# Fitting a minibinder to a NadR/Ttd14 AAA domain

Our starting design is a helical minibinder of 93 residues. It rests its third and fourth helices against the target, a NadR/Ttd14 AAA domain-containing protein from Flavobacteriales. Nobody has measured binding here: every structure and every effect is a computed prediction.

Target sequence: MNKAINKKVVITGGPGTGKTSVIKELTNRGYKCFDEGSRDIILNLSLKGKTFKSDPSTFSDSLYTVRNKHYTDSQKKEYNRKTVFFDRGIHDILAYLRYINKNNKYWEDIILNYQYDTVFVFPPWKEIYTTDNVRQEDFKESKEVNTQIIKLYKESNSNIIKIPKMTIEERVNFIINHLFNNGE

Starting binder sequence: MDDLKEVFKRMFEALKKFRSGEISSSEYSREFEKLKAELEKLLKEYFKKGNSESFKKLIRELVELFADGGDPFDMFELADLIDLVNYVYKESQ

Predicted starting complex, target first:
Amino acid sequence: MNKAINKKVVITGGPGTGKTSVIKELTNRGYKCFDEGSRDIILNLSLKGKTFKSDPSTFSDSLYTVRNKHYTDSQKKEYNRKTVFFDRGIHDILAYLRYINKNNKYWEDIILNYQYDTVFVFPPWKEIYTTDNVRQEDFKESKEVNTQIIKLYKESNSNIIKIPKMTIEERVNFIINHLFNNGE
Amino acid sequence: MDDLKEVFKRMFEALKKFRSGEISSSEYSREFEKLKAELEKLLKEYFKKGNSESFKKLIRELVELFADGGDPFDMFELADLIDLVNYVYKESQ
């Protein structure tokens, strides 16, 4: 059975206003967007007294199951010659595992089976942070994990595009223009 | 429960203000630690009669409030709060 020939686009990046709103607007415009998949997993872990910090292996395995299903679904014939969006990708899972030194050969090998064409990265909120010694650890962690995200997608030869700070509408137009307006 | 929900809401609003640049990192850190200490006191009172349903209810409320987006990058504060709730609940058993 032939897999769809399509364009797989990841929306990812650091914490911040606008990623969720951008995904929502892309959906409202009729694009297929696969969700990030972590809410139910976090809830289920938490109800068992666990967190993604206390049990990162279970969190990562569960998240992989969801995102692998999204990736497999994106290869169905209904998406042939279409652009599909992912609210974060499988590579984001390994990026976090690398940051906490829980990556291994299994994870490093498994992402080689997945290819995303274009990755739009919302920059880390570094530009809005004031210099402060009290919470520097939290900002350092966010920054470092975001660095791992970019590094991994670059290693996978994805086309990485950093989104400037702009309004939600401008960001959506930027994404659409980048994907569709190269001489059409 | 209302007092607990109000503290959770204030934590979320403080995070939202920090991410928008409305408050500094040091302002956010001071407010968050103050609210975390207040939350711990309220959790101890809440779990005096604690059972698994009380715990589950709080976890659902917390996850709903903070888990928008659902990525580890977005979830560091949520994980810290879940650890606190978990710790206080276990101490009450």

On binder helix 3, Phe55, Lys56, Ile59 and Val63 cover the target's Leu43, Ser46 and Leu47. In the following loop, the binder's Asp74 lies against target Pro15. On helix 4, Met75, Phe76 and Ala79 gather around target Phe52, Asp80 pairs with target Lys53, and Asn86 hydrogen-bonds to the backbone of target Gly49.

Each step makes one substitution in the template, meaning the best design so far.

## Helix 4, helix 3 and the loop between them

Step 1. Does D80K, a charge reversal on helix 4, raise predicted binding?

Result: It doesn't; predicted binding is about flat. Asp80 forms a salt bridge with target Lys53, whereas Lys80 forms one with target Asp138. The binder shifts, bringing its Arg19 to target Gly16 and taking its Ile82 off target Thr51. With both charges available nearby, one pairing may simply replace the other. We keep Asp80.

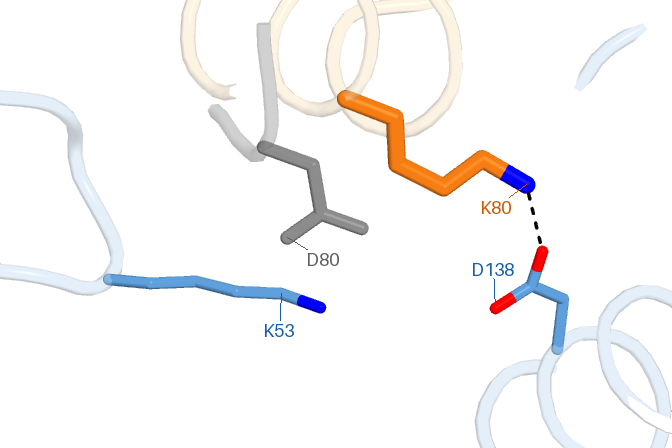
D80K is shown with the old side chain in gray, the new one in orange, and target Lys53 and Asp138 in blue. Dashes in these pictures mark polar contacts in a single prediction; the text follows the consensus of the predictions, so the two can differ.

Step 2. Is the loop variant G70A predicted to bind the target more strongly?

Result: No, it appears comparable. Glycine and alanine both merely graze target Glu36 and Ser38. Nearby, binder Phe73 meets target Arg88, and binder Asp71 gains a salt bridge to target Lys19 but also approaches the like-charged Glu36. These effects may cancel, and the template is unchanged.

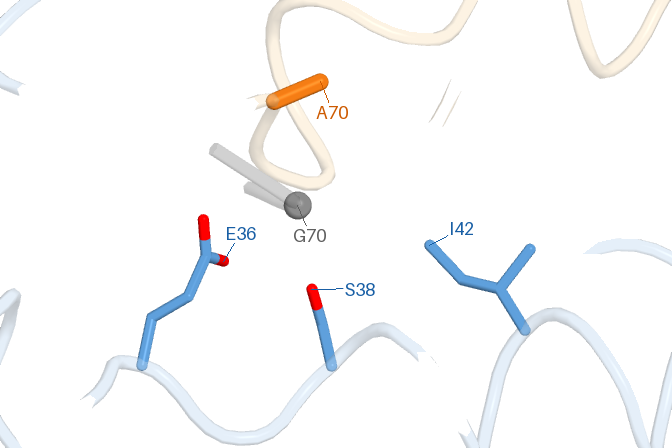
G70A is shown beside target Glu36, Ser38 and Ile42.

Step 3. If we make R60D on helix 3, do we lose affinity?

Result: Yes, predicted affinity falls. Arg60 only brushes target Leu43 and Leu47, yet with aspartate the binder cannot be placed reliably. Such light contact does not explain the loss, though a negative charge may be unwelcome here. Arg60 stays.

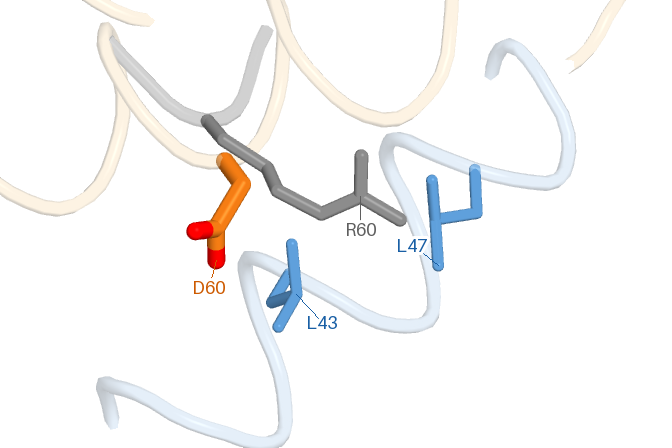
R60D is shown with target Leu43 and Leu47.

Step 4. Before the loop substitution P72D goes on an order sheet, should we expect it to hurt binding?

Result: No, it is predicted to help. Neither proline nor aspartate keeps a consistent contact with the target, but the binder settles differently and its Ser25 gains a hydrogen bond to target Asp132. Removing proline's rigid ring may let the loop adjust, although the contacts do not establish a cause. P72D joins the template.

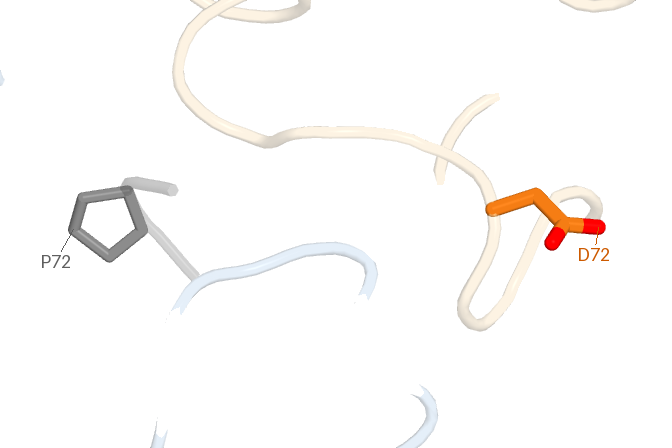
P72D is shown with the old binder laid onto the new pose and no target residue close enough to draw.

## Helix 1 and the loop

Step 5. Does F18I, on helix 1, strengthen the binder's hold on the target?

Result: No, modelled binding gets weaker. In the new template, Phe18 lies against target Tyr129 and Arg135, with a backbone hydrogen bond to the latter. Ile18 touches target Glu127 instead. Binder Glu77 picks up a salt bridge to Arg135, but Phe55 and Asn86 lose their respective links to target Leu47 and Gly49. A flat ring probably suits the tyrosine and arginine surfaces better than a branched chain, and we keep Phe18.

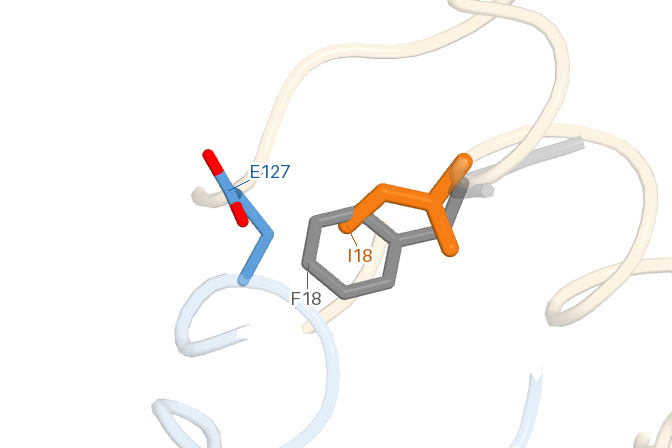
F18I is shown near target Glu127, with the old binder laid onto the new pose.

Step 6. Is its neighbour's substitution, R19K, predicted to improve on the template?

Result: No, the two come out roughly equal. Both side chains lie along target Trp125 and Tyr129. Arginine hydrogen-bonds to Tyr129, while lysine bonds to the backbone of target Gly16. That looks like an even trade between long, positive residues, and Arg19 remains.

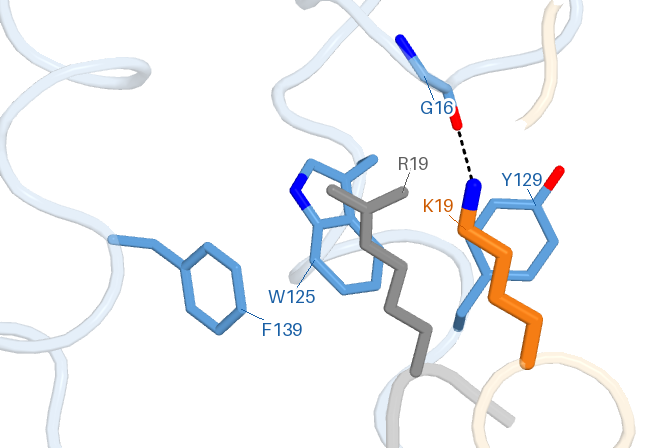
R19K is shown among target Gly16, Trp125, Tyr129 and Phe139.

Step 7. Does D71A, in the loop, raise predicted binding?

Result: It doesn't; it lowers it sharply. Asp71 sits against target Gly18 and hydrogen-bonds to target Ser21, and the alanine variant has no dependable placement. A methyl group cannot accept that bond, so the substitution probably removes a polar anchor. Asp71 stays.

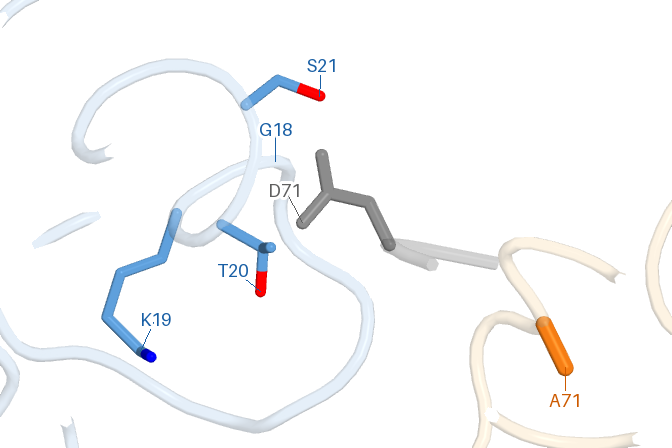
D71A is shown by target Gly18, Lys19, Thr20 and Ser21, with the variant laid onto the earlier design's pose.

## The face of helices 3 and 4

Step 8. Is L78D, on helix 4, predicted to give stronger binding?

Result: No, the variant appears to bind far more weakly. Leu78 hardly reaches target Ile42, yet with aspartate the arrangement of the complex becomes uncertain. Leucine may support the binder's own hydrophobic packing, where burying a charge would be costly. We keep it.

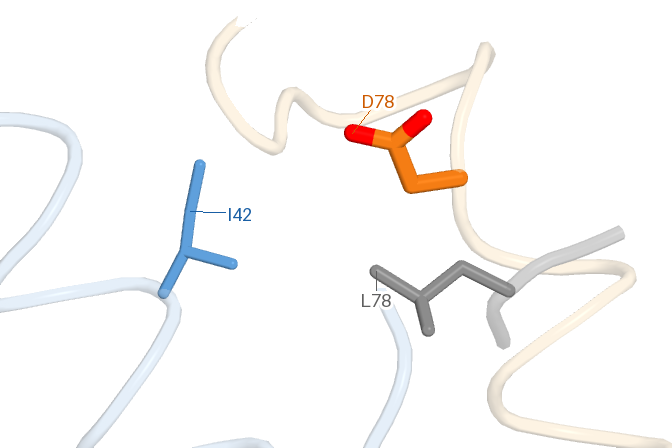
L78D is shown next to target Ile42.

Step 9. If we make F55V on helix 3, do we lose affinity?

Result: Yes, predicted affinity falls steeply. Phe55 rests on target Leu47, while the valine variant finds no convincing way to dock. Valine is also hydrophobic, but it is probably too short to fill the same space, and it favors helices less. Phe55 stays.

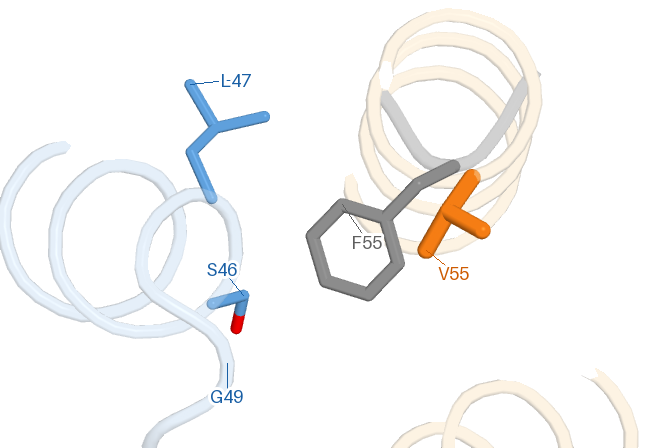
F55V is shown with target Ser46, Leu47 and Gly49.

Step 10. Does N86Q, on helix 4, tighten the binder's hold?

Result: No, computed binding gets weaker. Both amides touch target Gly49, but the longer glutamine moves the hydrogen bond from the backbone of Gly49 to that of target Lys50. Since the chemical group is the same, reach and geometry seem to matter. We keep Asn86.

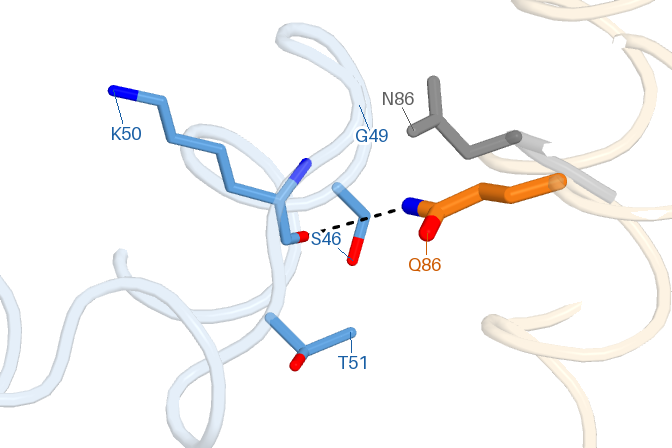
N86Q is shown beside target Ser46, Gly49, Lys50 and Thr51.

Step 11. If K56I is made on helix 3, is the hold on the target any stronger?

Result: No, it is predicted to weaken. Isoleucine touches target Leu47 just as lysine does. Elsewhere, binder Met75 gains target Phe59, but Phe76 leaves target Pro15 and Asn86 loses its hydrogen bond to target Gly49. A branched side chain may seat the helices less well than a flexible one, even opposite a leucine. Lys56 stays.

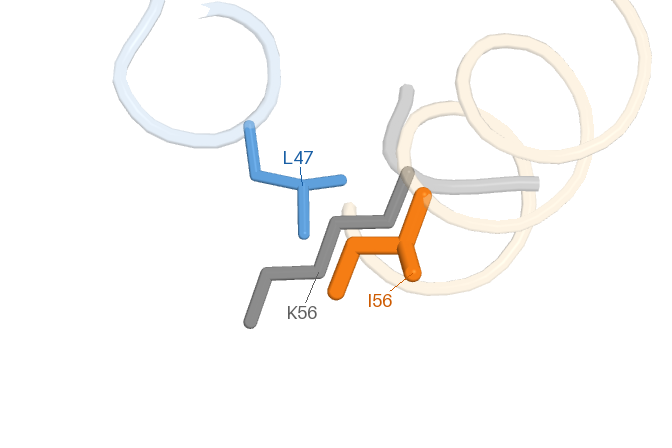
K56I is shown against target Leu47.

Step 12. Would you expect F55Y to improve on the template?

Result: No, the prediction is a step backward. Tyr55 hydrogen-bonds to the backbone of target Ser46 in place of phenylalanine's contact with Leu47. The bonds from binder Ser25 and Asn86 to target Asp132 and Gly49 also go. Together with F55V, this suggests that the position needs both size and a nonpolar tip, so Phe55 remains.

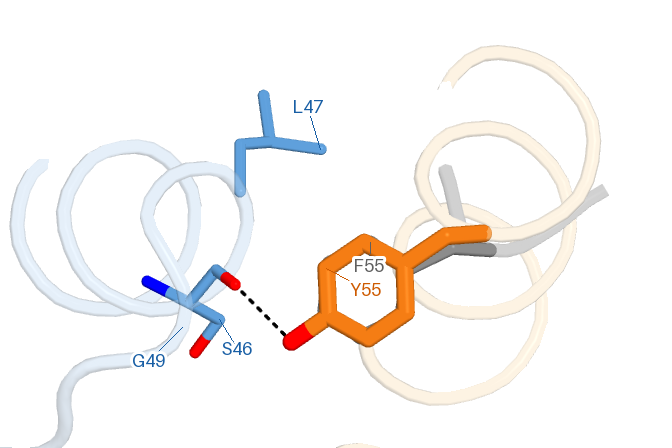
F55Y is shown with target Ser46, Leu47 and Gly49.

Step 13. Does R60E raise predicted binding?

Result: It doesn't; it lowers it. Glutamate, like arginine, only skims target Leu43 and Leu47. Farther off, some new hydrophobic contacts form, while binder Asp80 comes close to the like-charged target Asp138. Both acids have now fared worse at position 60, which points to charge more than length. We keep Arg60.

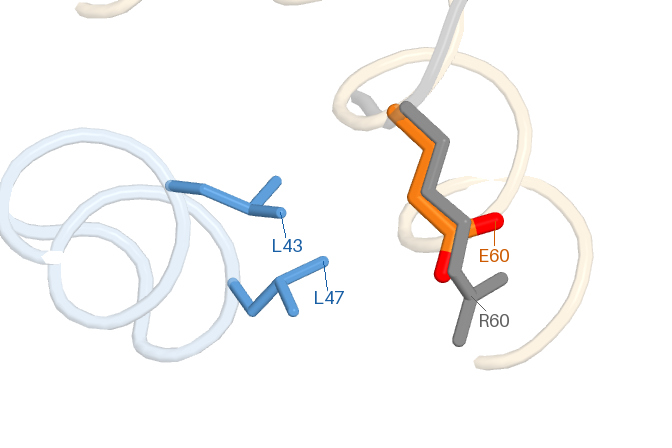
R60E is shown near target Leu43 and Leu47.

## Helix 1 and the far end of helix 3

Step 14. Is the R19Y variant predicted to bind more strongly?

Result: No, it appears comparable. Tyrosine gives up arginine's contacts with target Trp125 and Tyr129 and lies against target Pro15 and Gly16. Binder Met75 and Phe76 gain aromatic neighbours, while Ser25's hydrogen bond to target Asp132 is among the losses. The changes seem to balance, and Arg19 stays.

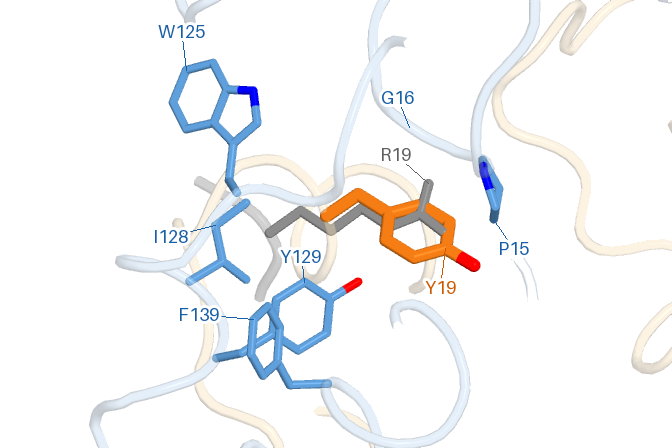
R19Y is shown among target Pro15, Gly16, Trp125, Ile128, Tyr129 and Phe139.

Step 15. If we make A67F on helix 3, do we lose affinity?

Result: No, we gain a great deal of predicted affinity. Ala67 touches only target Arg39, whereas Phe67 spans both Arg39 and Ile42. The ring probably fills space that a methyl group leaves open, covering isoleucine and the nonpolar stem of arginine. Binder Asp74 also gains a hydrogen bond to target Ser142, and Met75 reaches target Phe59, though Phe76 leaves target Pro15. A67F joins P72D in the template.

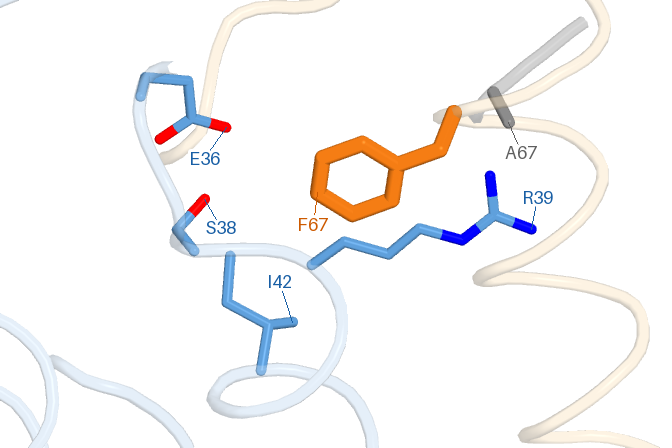
A67F is shown with target Glu36, Ser38, Arg39 and Ile42.

Step 16. Suppose we consider ordering R19K on this new template: does it hurt binding?

Result: No, it is predicted to be essentially neutral. Arg19 now touches target Pro15 and makes a backbone hydrogen bond to target Tyr129. Lysine again bonds to the backbone of target Gly16 and lies along Trp125 and Tyr129. This site seems to offer several equivalent arrangements, and we keep Arg19.

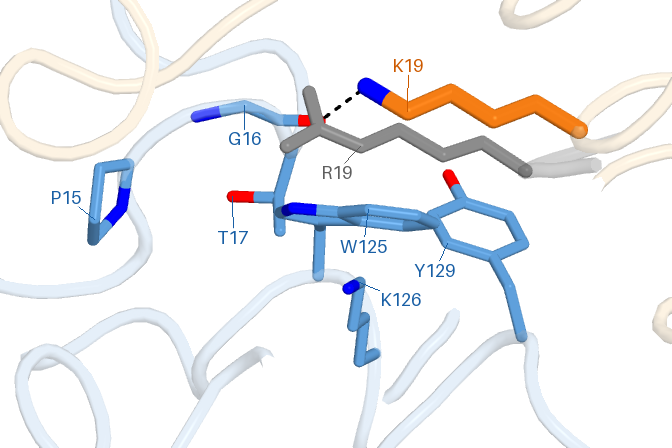
R19K is shown among target Pro15, Gly16, Thr17, Trp125, Lys126 and Tyr129.

Step 17. Does V63K, on helix 3, strengthen the binder's hold?

Result: No, modelled binding gets much weaker. Val63 nestles against target Leu43, and the lysine variant cannot be positioned with confidence. A long, charged chain probably disrupts this snug hydrophobic contact. Val63 stays.

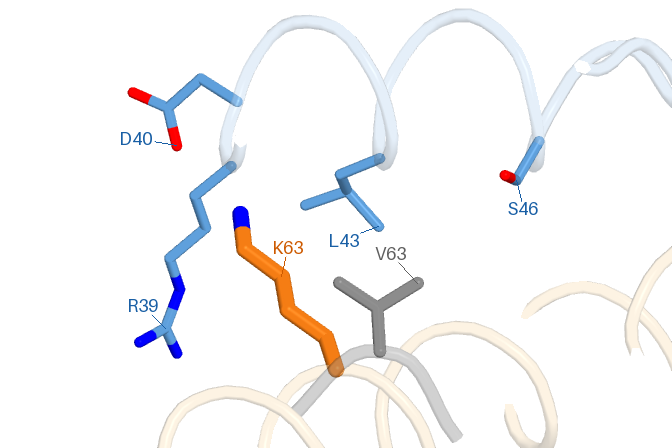
V63K is shown by target Arg39, Asp40, Leu43 and Ser46, with the variant laid onto the earlier design's pose.

## The whole interface

The best design carries P72D and A67F. It is predicted to bind far better than the starting design, and its interface is modelled with confidence.

Final binder sequence: MDDLKEVFKRMFEALKKFRSGEISSSEYSREFEKLKAELEKLLKEYFKKGNSESFKKLIRELVELFFDGGDDFDMFELADLIDLVNYVYKESQ

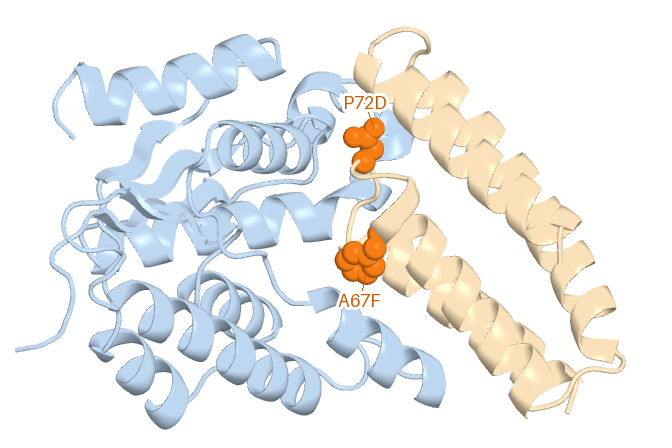
The final complex is shown with the target in pale blue, the binder in pale orange, and the side chains from A67F and P72D as orange spheres.

So what does this target want from a binder? Along helix 3, the predictions favor a nonpolar strip: Phe55 and Ile59 against target Leu47, Val63 against target Leu43, and a large aromatic, Phe67, across target Arg39 and Ile42. On helix 4, Met75, Phe76 and Ala79 extend the hydrophobic surface around target Phe52, though no step tests them directly.

Around that core, the predictions favor short polar side chains, with Asp71 bonding to target Ser21 and Asn86 to the backbone of target Gly49. They also prefer the binder's Phe18 ring beside target Tyr129, and aspartate over proline at binder position 72. Binder positions 19, 70 and 80 tolerate the alternatives tried.

The changes to avoid, by the same predictions, are lysine at binder position 63, aspartate at 78, an acid at 60, isoleucine at 18 or 56, a smaller or hydroxyl-tipped residue at 55, alanine at 71 and a longer amide at 86. As Arg60 and Leu78 suggest, even a binder residue in slight contact with the target can matter.